Engineer: The target is ribosomal silencing factor RsfS from Synergistales: MNILKEDLVRRYGWIPKVLASKKAKDIISIDISEVSGFADVFFITSSISDAHMKALLDIVTEALDERHVEYIVEGKNSNLWRLIDCGDVIIHIFSSEGREFYNLERIWGDAPQLQYDEDGEILSTASVC

The starting antibody Fv, with each chain numbered sequentially, is: VH: EVQLVQSGAEVKKPGASVKVSCKASGATLILVYMHWVRQAPGQGLEWIGYIFLFNGITTYRRKFQGRVTMTADTSTSTVYMELSSLRSEDTAVYYCARLSLSSPAFDYWGQGTLVTVSS VL: DVQVTQSPSSLSASVGDRVTITCRSSQSESESLASKLLSWYLHKPGKAPQLLIYEASKRASGVPDRFSGSGSGTDFTLTISSLQPEDFATYYCQQMTPDYSTFGQGTKVEIK

Computed backbone of the complex, before any changes:
């Protein structure tokens, strides 16, 4: 059973707000709980520059540190794709080029997706086949 | 830290199938695009296709469409490549390779699996 | 399908020589994107291929400074400034797109 929107917001709603506070672009979440035994949710966003990608990584890891959440960073020096693996949630920060090439959101069949606005609030619901 | 370990060498007859495994370890494994590349004796590297480990989505080079099947077992972080209707020209070393998170390039490779097709 | 052509197919050289290998891709995407999808590998018999250069010009971790890559658009070059004994191998360029990858035919660098 996929995660209810209310539970998603309660458990993970701080993530898109932190991203939005640093002007992350095109923030979405993908509920992978029905298709994954390893994680429940992806958050995916775009940076506009290499410096912005680093800034987004830093603000998210700082927020995780404050919450005493353990995580692993992969692609720390990448200019295409950096990710933060928190166990239940994985946060993906792409350049525009990296997001297009690696295309995680297009390969997720029917997994439920949500879009987030400039304040990190839920904007819409989409299913991608 | 990432390691890719492949199954051992295989000897097959024409018309048979072979299934090669590639086990990944040492990093965030569910986000692996695993590619397969082969090299026949005296030939260059030839790309076969890829599988995304996490959800099993595949893309195959047109030449292999209909003969290759890639599958994944996420519980063991293992991908498999099966090639059917084997011919002598399928004799090659088969490699799995990980697509890098840093660039569209293969940064980690398996040790290779020799598949020999002979009568 | 994108074709990738390397030149030369083989060469003979001595330790200390400067070696240049070229790669031409039939893909005519934007120059910026094409360069980000071009890489170079070293391959020795009995070993897995080794990534040398990614994004046309960036050295992979642990790759010595004598290896350099350049080029954009459809024309790319790998240069070895001073050939060492361990550099005698076959070199491949690779052009990648989101949906497939193509290797050049290889350039064998042999000891003279």
């Amino acid at each position: 059973m996929n995660i209810l929107k209310e539970d998603l917001v309660r458990r993970y709603g701080w993530i898109p707000k932190v991203l939005a506070s640093k002007k992350a672009k095109d923030i979405i979440s993908i509920d992978i709980s029905e298709v994954s035994g390893f994680a429940d949710v992806f958050f995916i966003t775009s940076s506009i520059s290499d410096a912005h990608m680093k800034a987004l990584l830093d603000i998210v890891t700082e927020a995780l540190d404050e919450r005493h959440v353990e995580y692993i960073v992969e692609g720390k020096n990448s200019n295409l794709w950096r990710l933060i693996d928190c166990g239940d949630v994985i946060i993906h920060i792409f350049s525009s080029e990296g997001r297009e090439f690696y295309n995680l959101e297009r390969i997720w069949g029917d997994a439920p997706q949500l879009q987030y606005d400039e304040d990190g609030e839920i904007l819409s619901t989409a299913s991608v086949c | 830290e990432v390691q890719l370990v492949q199954s051992g060498a295989e000897v097959k007859k024409p018309g048979a199938s072979v299934k090669v495994s590639c086990k990944a370890s040492g990093a965030t494994l569910i986000l692996v695009y695993m590619h397969w590349v082969r090299q026949a004796p005296g030939q260059g590297l030839e790309w076969i296709g890829y599988i995304f480990l996490f959800n099993g989505i595949t893309t195959y080079r047109r030449k292999f469409q209909g003969r290759v099947t890639m599958t994944a077992d996420t519980s063991t972080s293992t991908v498999y490549m099966e090639l059917s209707s084997l011919r002598s020209e399928d004799t090659a070393v088969y490699y799995c390779a990980r697509l890098s998170l840093s660039s569209p390039a293969f940064d980690y490779w398996g040790q290779g699996t020799l598949v020999t097709v002979s009568s | 399908d994108v074709q990738v052509t390397q030149s030369p197919s083989s060469l003979s050289a001595s330790v200390g020589d400067r070696v240049t290998i070229t790669c031409r891709s039939s893909q005519s995407e934007s120059e910026s994107l094409a360069s980000k999808l071009l890489s170079w590998y070293l391959h020795k018999p009995g070993k897995a291929p080794q990534l040398l250069i990614y994004e046309a010009s960036k050295r992979a971790s642990g790759v010595p400074d004598r290896f350099s890559g350049s080029g954009s658009g459809t024309d790319f070059t790998l240069t070895i400034s001073s050939l060492q004994p361990e550099d005698f191998a076959t070199y491949y360029c690779q052009q990648m797109t989101p949906d497939y990858s193509t290797f050049g035919q290889g350039t064998k660098v042999e000891i003279k």

Analyst: All structures and binding outcomes here are computed predictions, not measurements.

Engineer: What do heavy-chain L99I and L101I do in the first trial?

Analyst: Leu99 rests on target Phe101 and Tyr102, and Leu101 on target Trp81 and Leu83. Predicted binding is essentially unchanged, so the start stays. Both isoleucines keep those contacts, probably because they offer similar hydrophobic bulk.

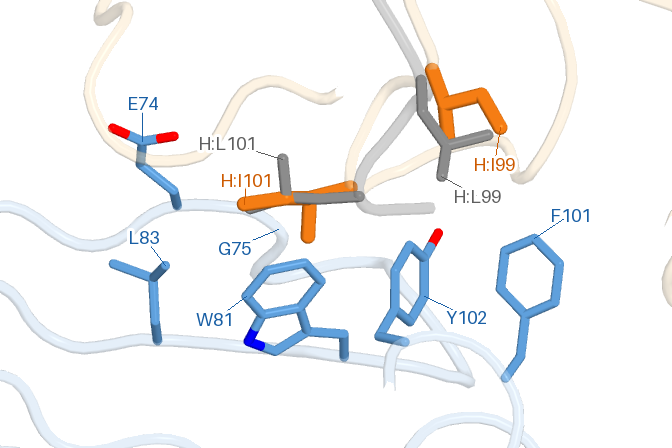
Heavy-chain L99I and L101I near target Trp81, Leu83, Phe101 and Tyr102, with old side chains gray, new ones orange and target residues blue. Here and below, any dashes link polar atoms that lie close in one sampled model; only those that persist from model to model count as bonds in the text.

Engineer: What about heavy-chain L29S with light-chain T97G?

Analyst: Leu29 has no stable contact, and Thr97 grazes target Phe101. The pair ranks far higher and becomes the best design so far. The new residues hardly touch the target, but the antibody shifts, bringing heavy-chain Ile30 against target Ile72, Glu74 and Leu83. Smaller side chains may let the loops resettle, though neither change is isolated.

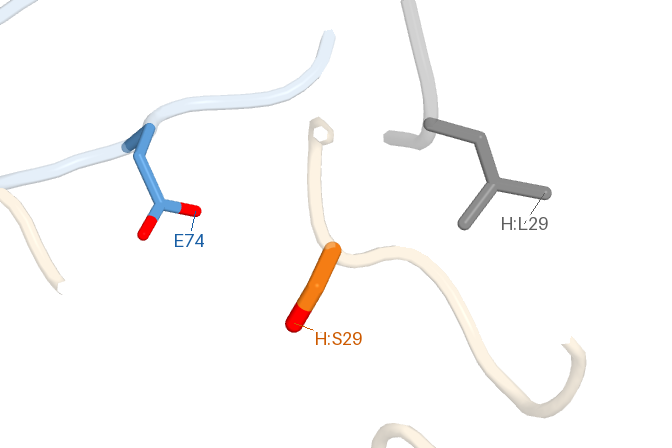
Heavy-chain L29S near target Glu74, with the old binder overlaid on the new pose.

Engineer: And heavy-chain I30F with F52R?

Analyst: Ile30 contacts target Ile72, Glu74, Leu83 and Asp85, while Phe52 meets target Leu104 and Ile107. Predicted binding is greatly reduced. No reliable pose emerges, so crowding by the new ring and a charge against hydrophobic residues are only possible explanations.

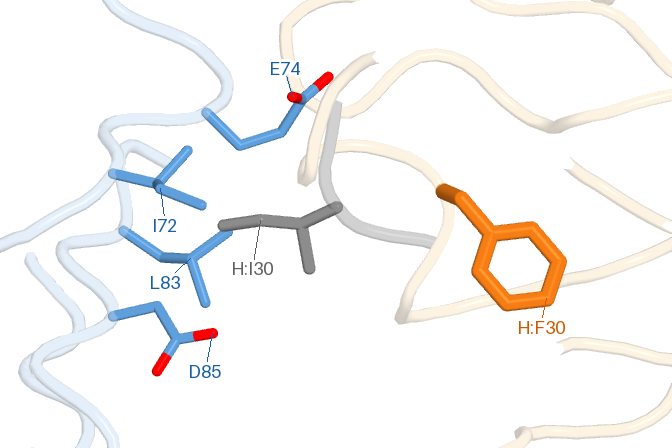
Heavy-chain I30F overlaid on the earlier pose, near target Ile72, Glu74, Leu83 and Asp85.

Engineer: How about heavy-chain I30L and Y33L with light-chain K36N and M96Q?

Analyst: Ile30 holds that same patch, Tyr33 touches target Trp81 and Tyr102, Lys36 forms a salt bridge with target Glu97, and Met96 has no stable contact. This ranks far lower. Leu30 keeps only target Glu74, Leu33 and Asn36 lose contact, and Gln96 grazes target Phe101. The losses probably add up.

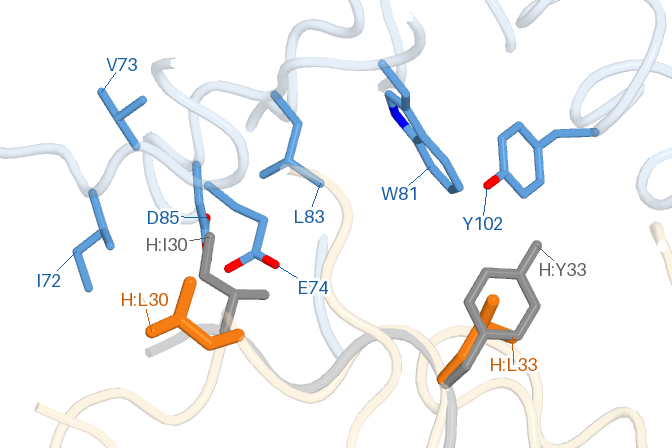
Heavy-chain I30L and Y33L near target Glu74, Trp81, Asp85 and Tyr102.

Engineer: What happens with heavy-chain L53I and light-chain S32Y?

Analyst: Leu53 lies against target Phe38, and Ser32 hydrogen-bonds to target Glu97. The pair is predicted to weaken binding sharply. Ile53 loses contact, Tyr32 replaces the hydrogen bond with packing, and heavy-chain Arg98 loses its salt bridge to target Glu74. Any of these could contribute.

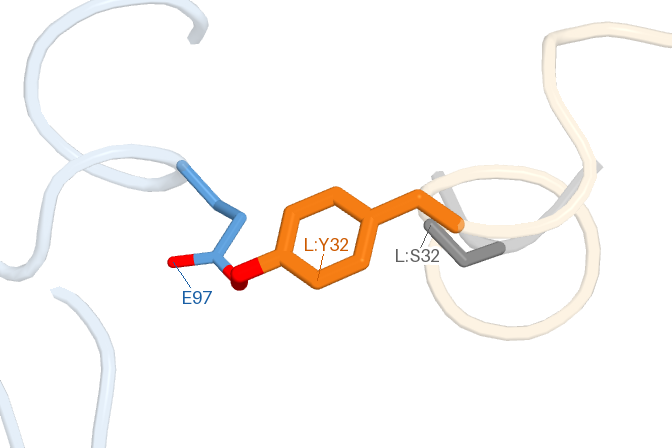
Light-chain S32Y near target Glu97, with the old binder overlaid on the new pose.

Engineer: Suppose light-chain S32Y comes with heavy-chain S29Y, F52V and S102Y?

Analyst: Ser32 bonds to target Glu97, Ser29 grazes target Glu74, Phe52 meets target Leu104 and Ile107, and Ser102 skims the target's Gly75–Ser78 loop. The variant ranks far lower. Heavy-chain Tyr102 gains a hydrogen bond to target Glu74, but Val52 keeps only target Ile107. The pose also shifts, taking heavy-chain Ile30 off target Ile72 and Leu83. Lost packing may outweigh the new bond.

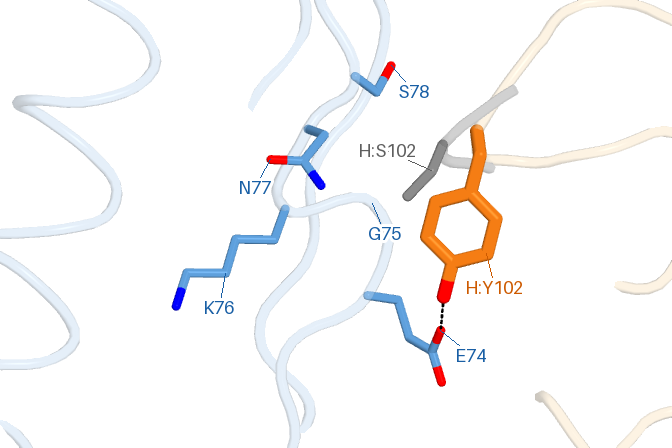
Heavy-chain S102Y beside target Glu74 through Ser78.

Engineer: What about heavy-chain P104S with light-chain S32I?

Analyst: Pro104 sits against target Leu80, and Ser32 bonds to target Glu97. Predicted binding is improved, and both changes carry forward. Ser104 hydrogen-bonds to target Tyr102, Ile32 leans on target Glu97, and heavy-chain Phe52 reaches target Trp108. Together these may offset the salt bridge that light-chain Lys36 loses.

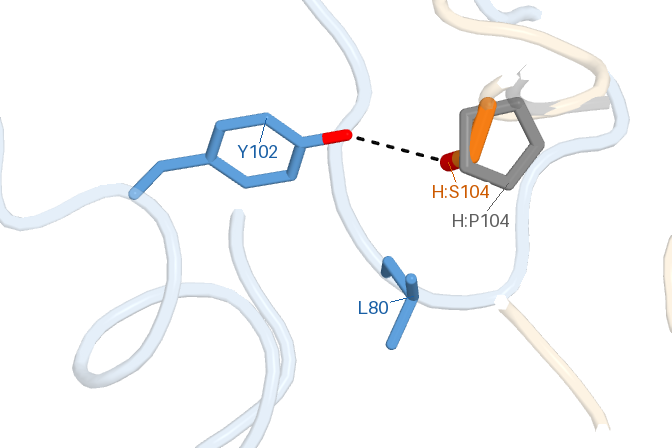
Heavy-chain P104S near target Leu80 and Tyr102.

Engineer: And heavy-chain I30N, N55I and L101F with light-chain M96G?

Analyst: Ile30 contacts target Glu74 and Asp85, and Asn55 bonds to the backbone of target Ile107. Leu101 fits against target Glu74, Trp81 and Leu83, while Met96 grazes target Phe101. This trial ranks far lower. Without a dependable pose, the contacts cannot say which change is responsible.

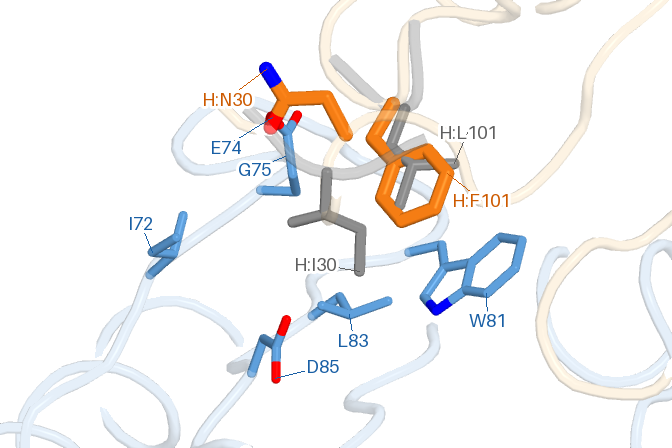
Heavy-chain L101F and I30N near target Glu74, Trp81, Leu83 and Asp85.

Engineer: How do heavy-chain A27V and L101I fare?

Analyst: Ala27 has no stable contact. Leu101 has the packing just described, plus a backbone hydrogen bond to target Ser78. Predicted binding is greatly reduced. Val27 gains no contact, and Ile101 keeps only target Trp81. Isoleucine is tolerated in the first trial, so its fit may depend on the pose, or Val27 may disturb its own loop.

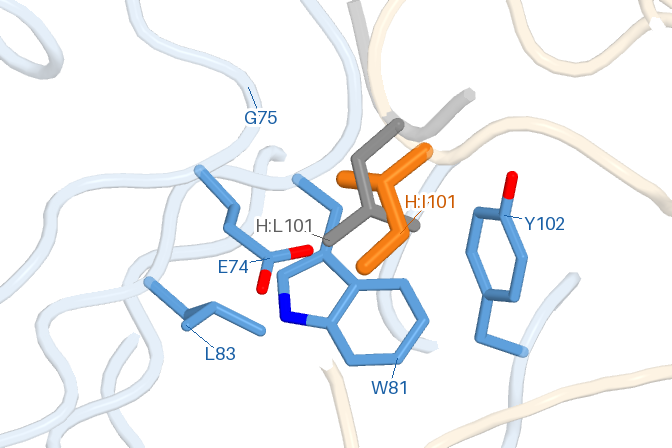
Heavy-chain L101I near target Glu74, Trp81 and Leu83.

Engineer: What of heavy-chain S29Y, I30T and I57D with light-chain I32S?

Analyst: Ser29 grazes target Glu74, and Ile30 contacts target Glu74 and Asp85. Ile57 rests on target Ile107, and Ile32 on target Glu97. This ranks higher and becomes the best design so far. Thr30 keeps the packing and a backbone bond to target Glu74, adding a hydrogen bond to target Asp85. The other three touch only lightly, and light-chain Lys36 regains its salt bridge. Threonine plausibly suits this acidic patch by combining isoleucine's branching with a hydroxyl, though the four changes share the credit.

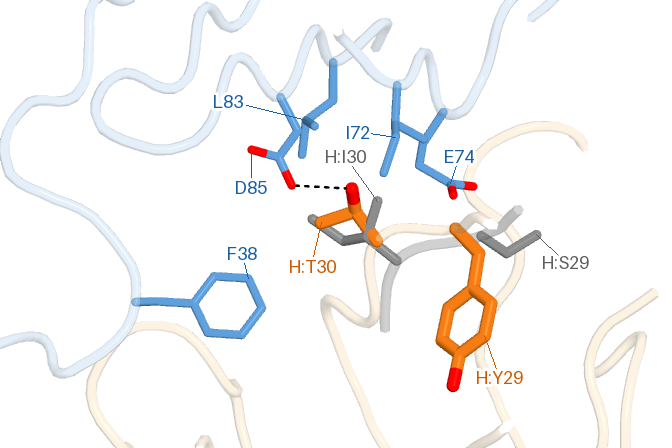
Heavy-chain I30T and S29Y near target Ile72, Glu74 and Asp85.

Engineer: What follows from heavy-chain T30N and light-chain K36N?

Analyst: Thr30 bonds to target Glu74 and Asp85, while Lys36 touches target Leu80 and pairs with target Glu97. Predicted binding is reduced. Asn30 keeps both hydrogen bonds but loses packing against target Asp85, and Asn36 loses contact. The shorter, neutral amide probably cannot replace lysine, although either change could matter.

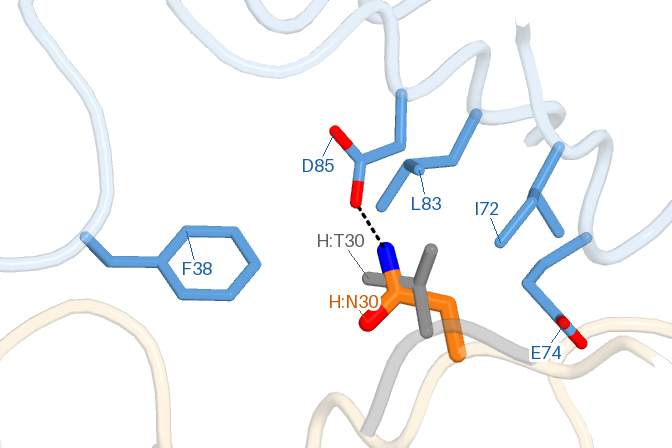
Heavy-chain T30N near target Glu74 and Asp85.

Engineer: And heavy-chain T30L with R98I?

Analyst: Thr30 bonds to target Glu74 and Asp85, and Arg98 forms a salt bridge with that same glutamate. The pair ranks far lower. Leu30 lies against target Phe38 instead, and Ile98 has no stable contact. Removing two polar partners from the acidic patch is the likely cost.

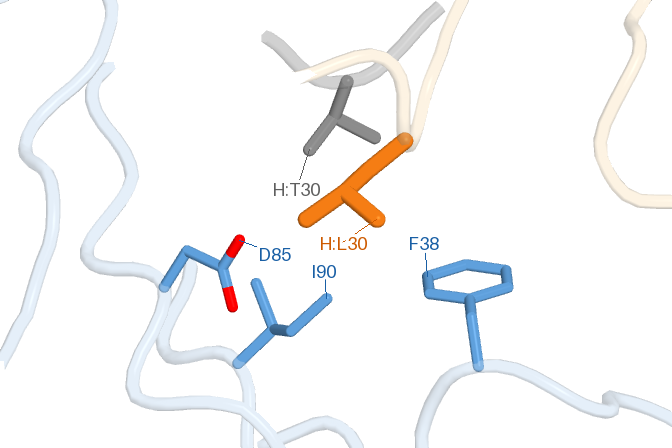
Heavy-chain T30L near target Phe38, Asp85 and Ile90, with the old binder overlaid on the new pose.

Engineer: How about heavy-chain Y33M and S102L?

Analyst: Tyr33 touches target Trp81 and Tyr102, and Ser102 skims the target's Gly75–Ser78 loop. Predicted binding is about unchanged, so neither is kept. Met33 retains target Trp81, Leu102 meets target Asn77, and heavy-chain Leu99 picks up target Tyr102, perhaps compensating for the missing ring.

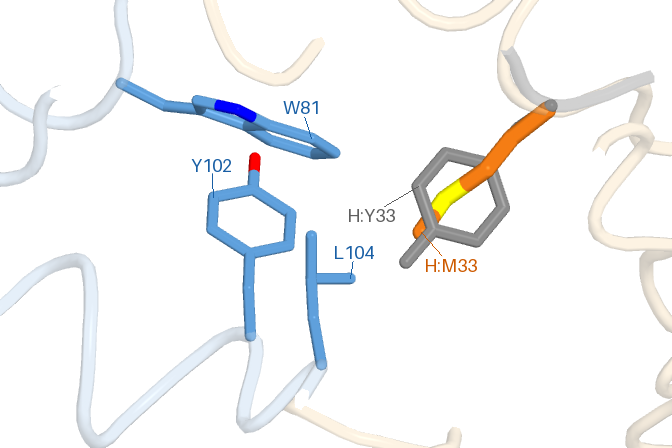
Heavy-chain Y33M near target Trp81, Tyr102 and Leu104.

Engineer: What do heavy-chain Y29L and L101A do?

Analyst: Tyr29 grazes target Ile72 and Glu74, while Leu101 fits against target Glu74, Trp81 and Leu83. Together the changes are predicted to weaken binding greatly. Leu29 loses contact, and Ala101 keeps those three neighbors but loses the backbone bond to target Ser78. Heavy-chain Thr30 also loses both hydrogen bonds, suggesting that the disturbance spreads across the acidic patch.

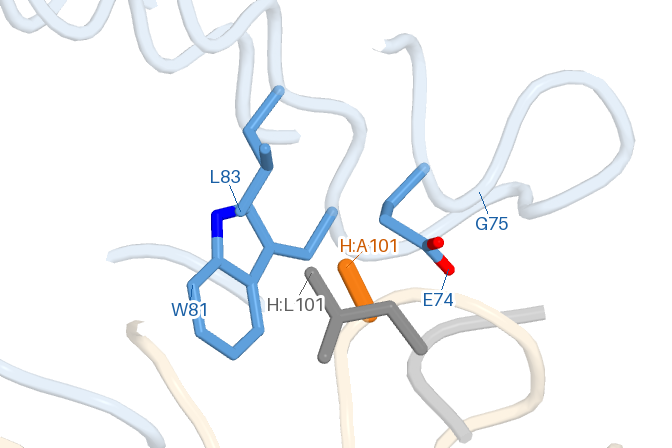
Heavy-chain L101A near target Glu74, Trp81 and Leu83.

Engineer: And heavy-chain F52Y with L101T?

Analyst: Phe52 nestles among target Phe42, Leu104, Ile107 and Trp108, and Leu101 against target Glu74, Trp81 and Leu83. This ranks far lower. There is no trustworthy pose to inspect, but both changes bring hydroxyls to largely hydrophobic surfaces, where burying them may be costly.

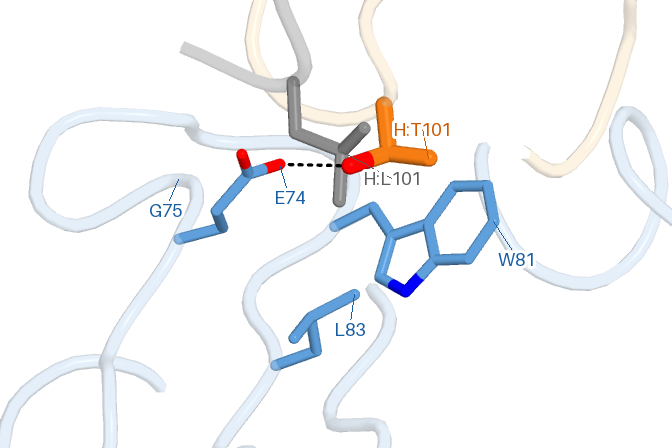
Heavy-chain L101T near target Glu74, Trp81 and Leu83.

Engineer: Which design is best overall?

Analyst: The tenth trial's design, which ranks far higher than the start. It carries heavy-chain L29Y, I30T, I57D and P104S with light-chain T97G: VH: EVQLVQSGAEVKKPGASVKVSCKASGATYTLVYMHWVRQAPGQGLEWIGYIFLFNGDTTYRRKFQGRVTMTADTSTSTVYMELSSLRSEDTAVYYCARLSLSSSAFDYWGQGTLVTVSS VL: DVQVTQSPSSLSASVGDRVTITCRSSQSESESLASKLLSWYLHKPGKAPQLLIYEASKRASGVPDRFSGSGSGTDFTLTISSLQPEDFATYYCQQMGPDYSTFGQGTKVEIK

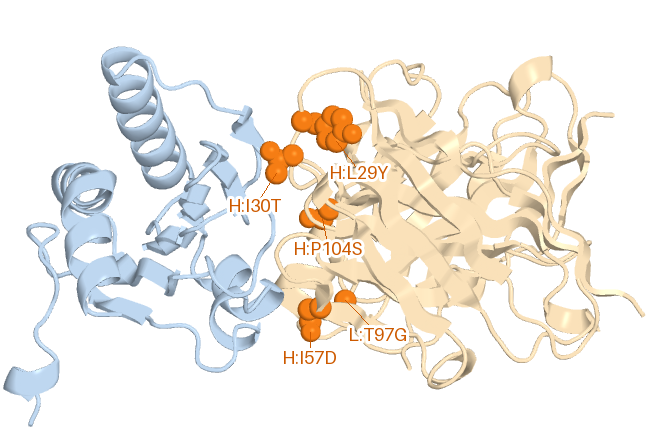
The final complex, with the target pale blue, the binder pale orange and side chains that differ from the start as orange spheres.

Engineer: What does this target want from a binder?

Analyst: The predictions favor polar partners for target Glu74 and Asp85: a small, branched hydrogen-bond donor like heavy-chain Thr30, and a positive charge like heavy-chain Arg98.

They also favor broad hydrophobic packing. Heavy-chain Leu101 covers target Trp81 and Leu83, the rings of heavy-chain Phe52 and Phe54 meet target Phe42 and Trp108, and light-chain Leu33, Leu37 and Pro98 gather around target Phe101. Alongside these, heavy-chain Asn55 bonds to the backbone of target Ile107, heavy-chain Ser104 bonds to target Tyr102, and light-chain Lys36 pairs with target Glu97.

Every trial combines changes, so single-position preferences remain inferences. The rankings argue against leucine, phenylalanine or asparagine at heavy-chain position 30, tyrosine at light-chain position 32 and asparagine at light-chain position 36. They also discourage replacing heavy-chain Phe52 or Arg98, or making heavy-chain position 101 smaller, polar or aromatic.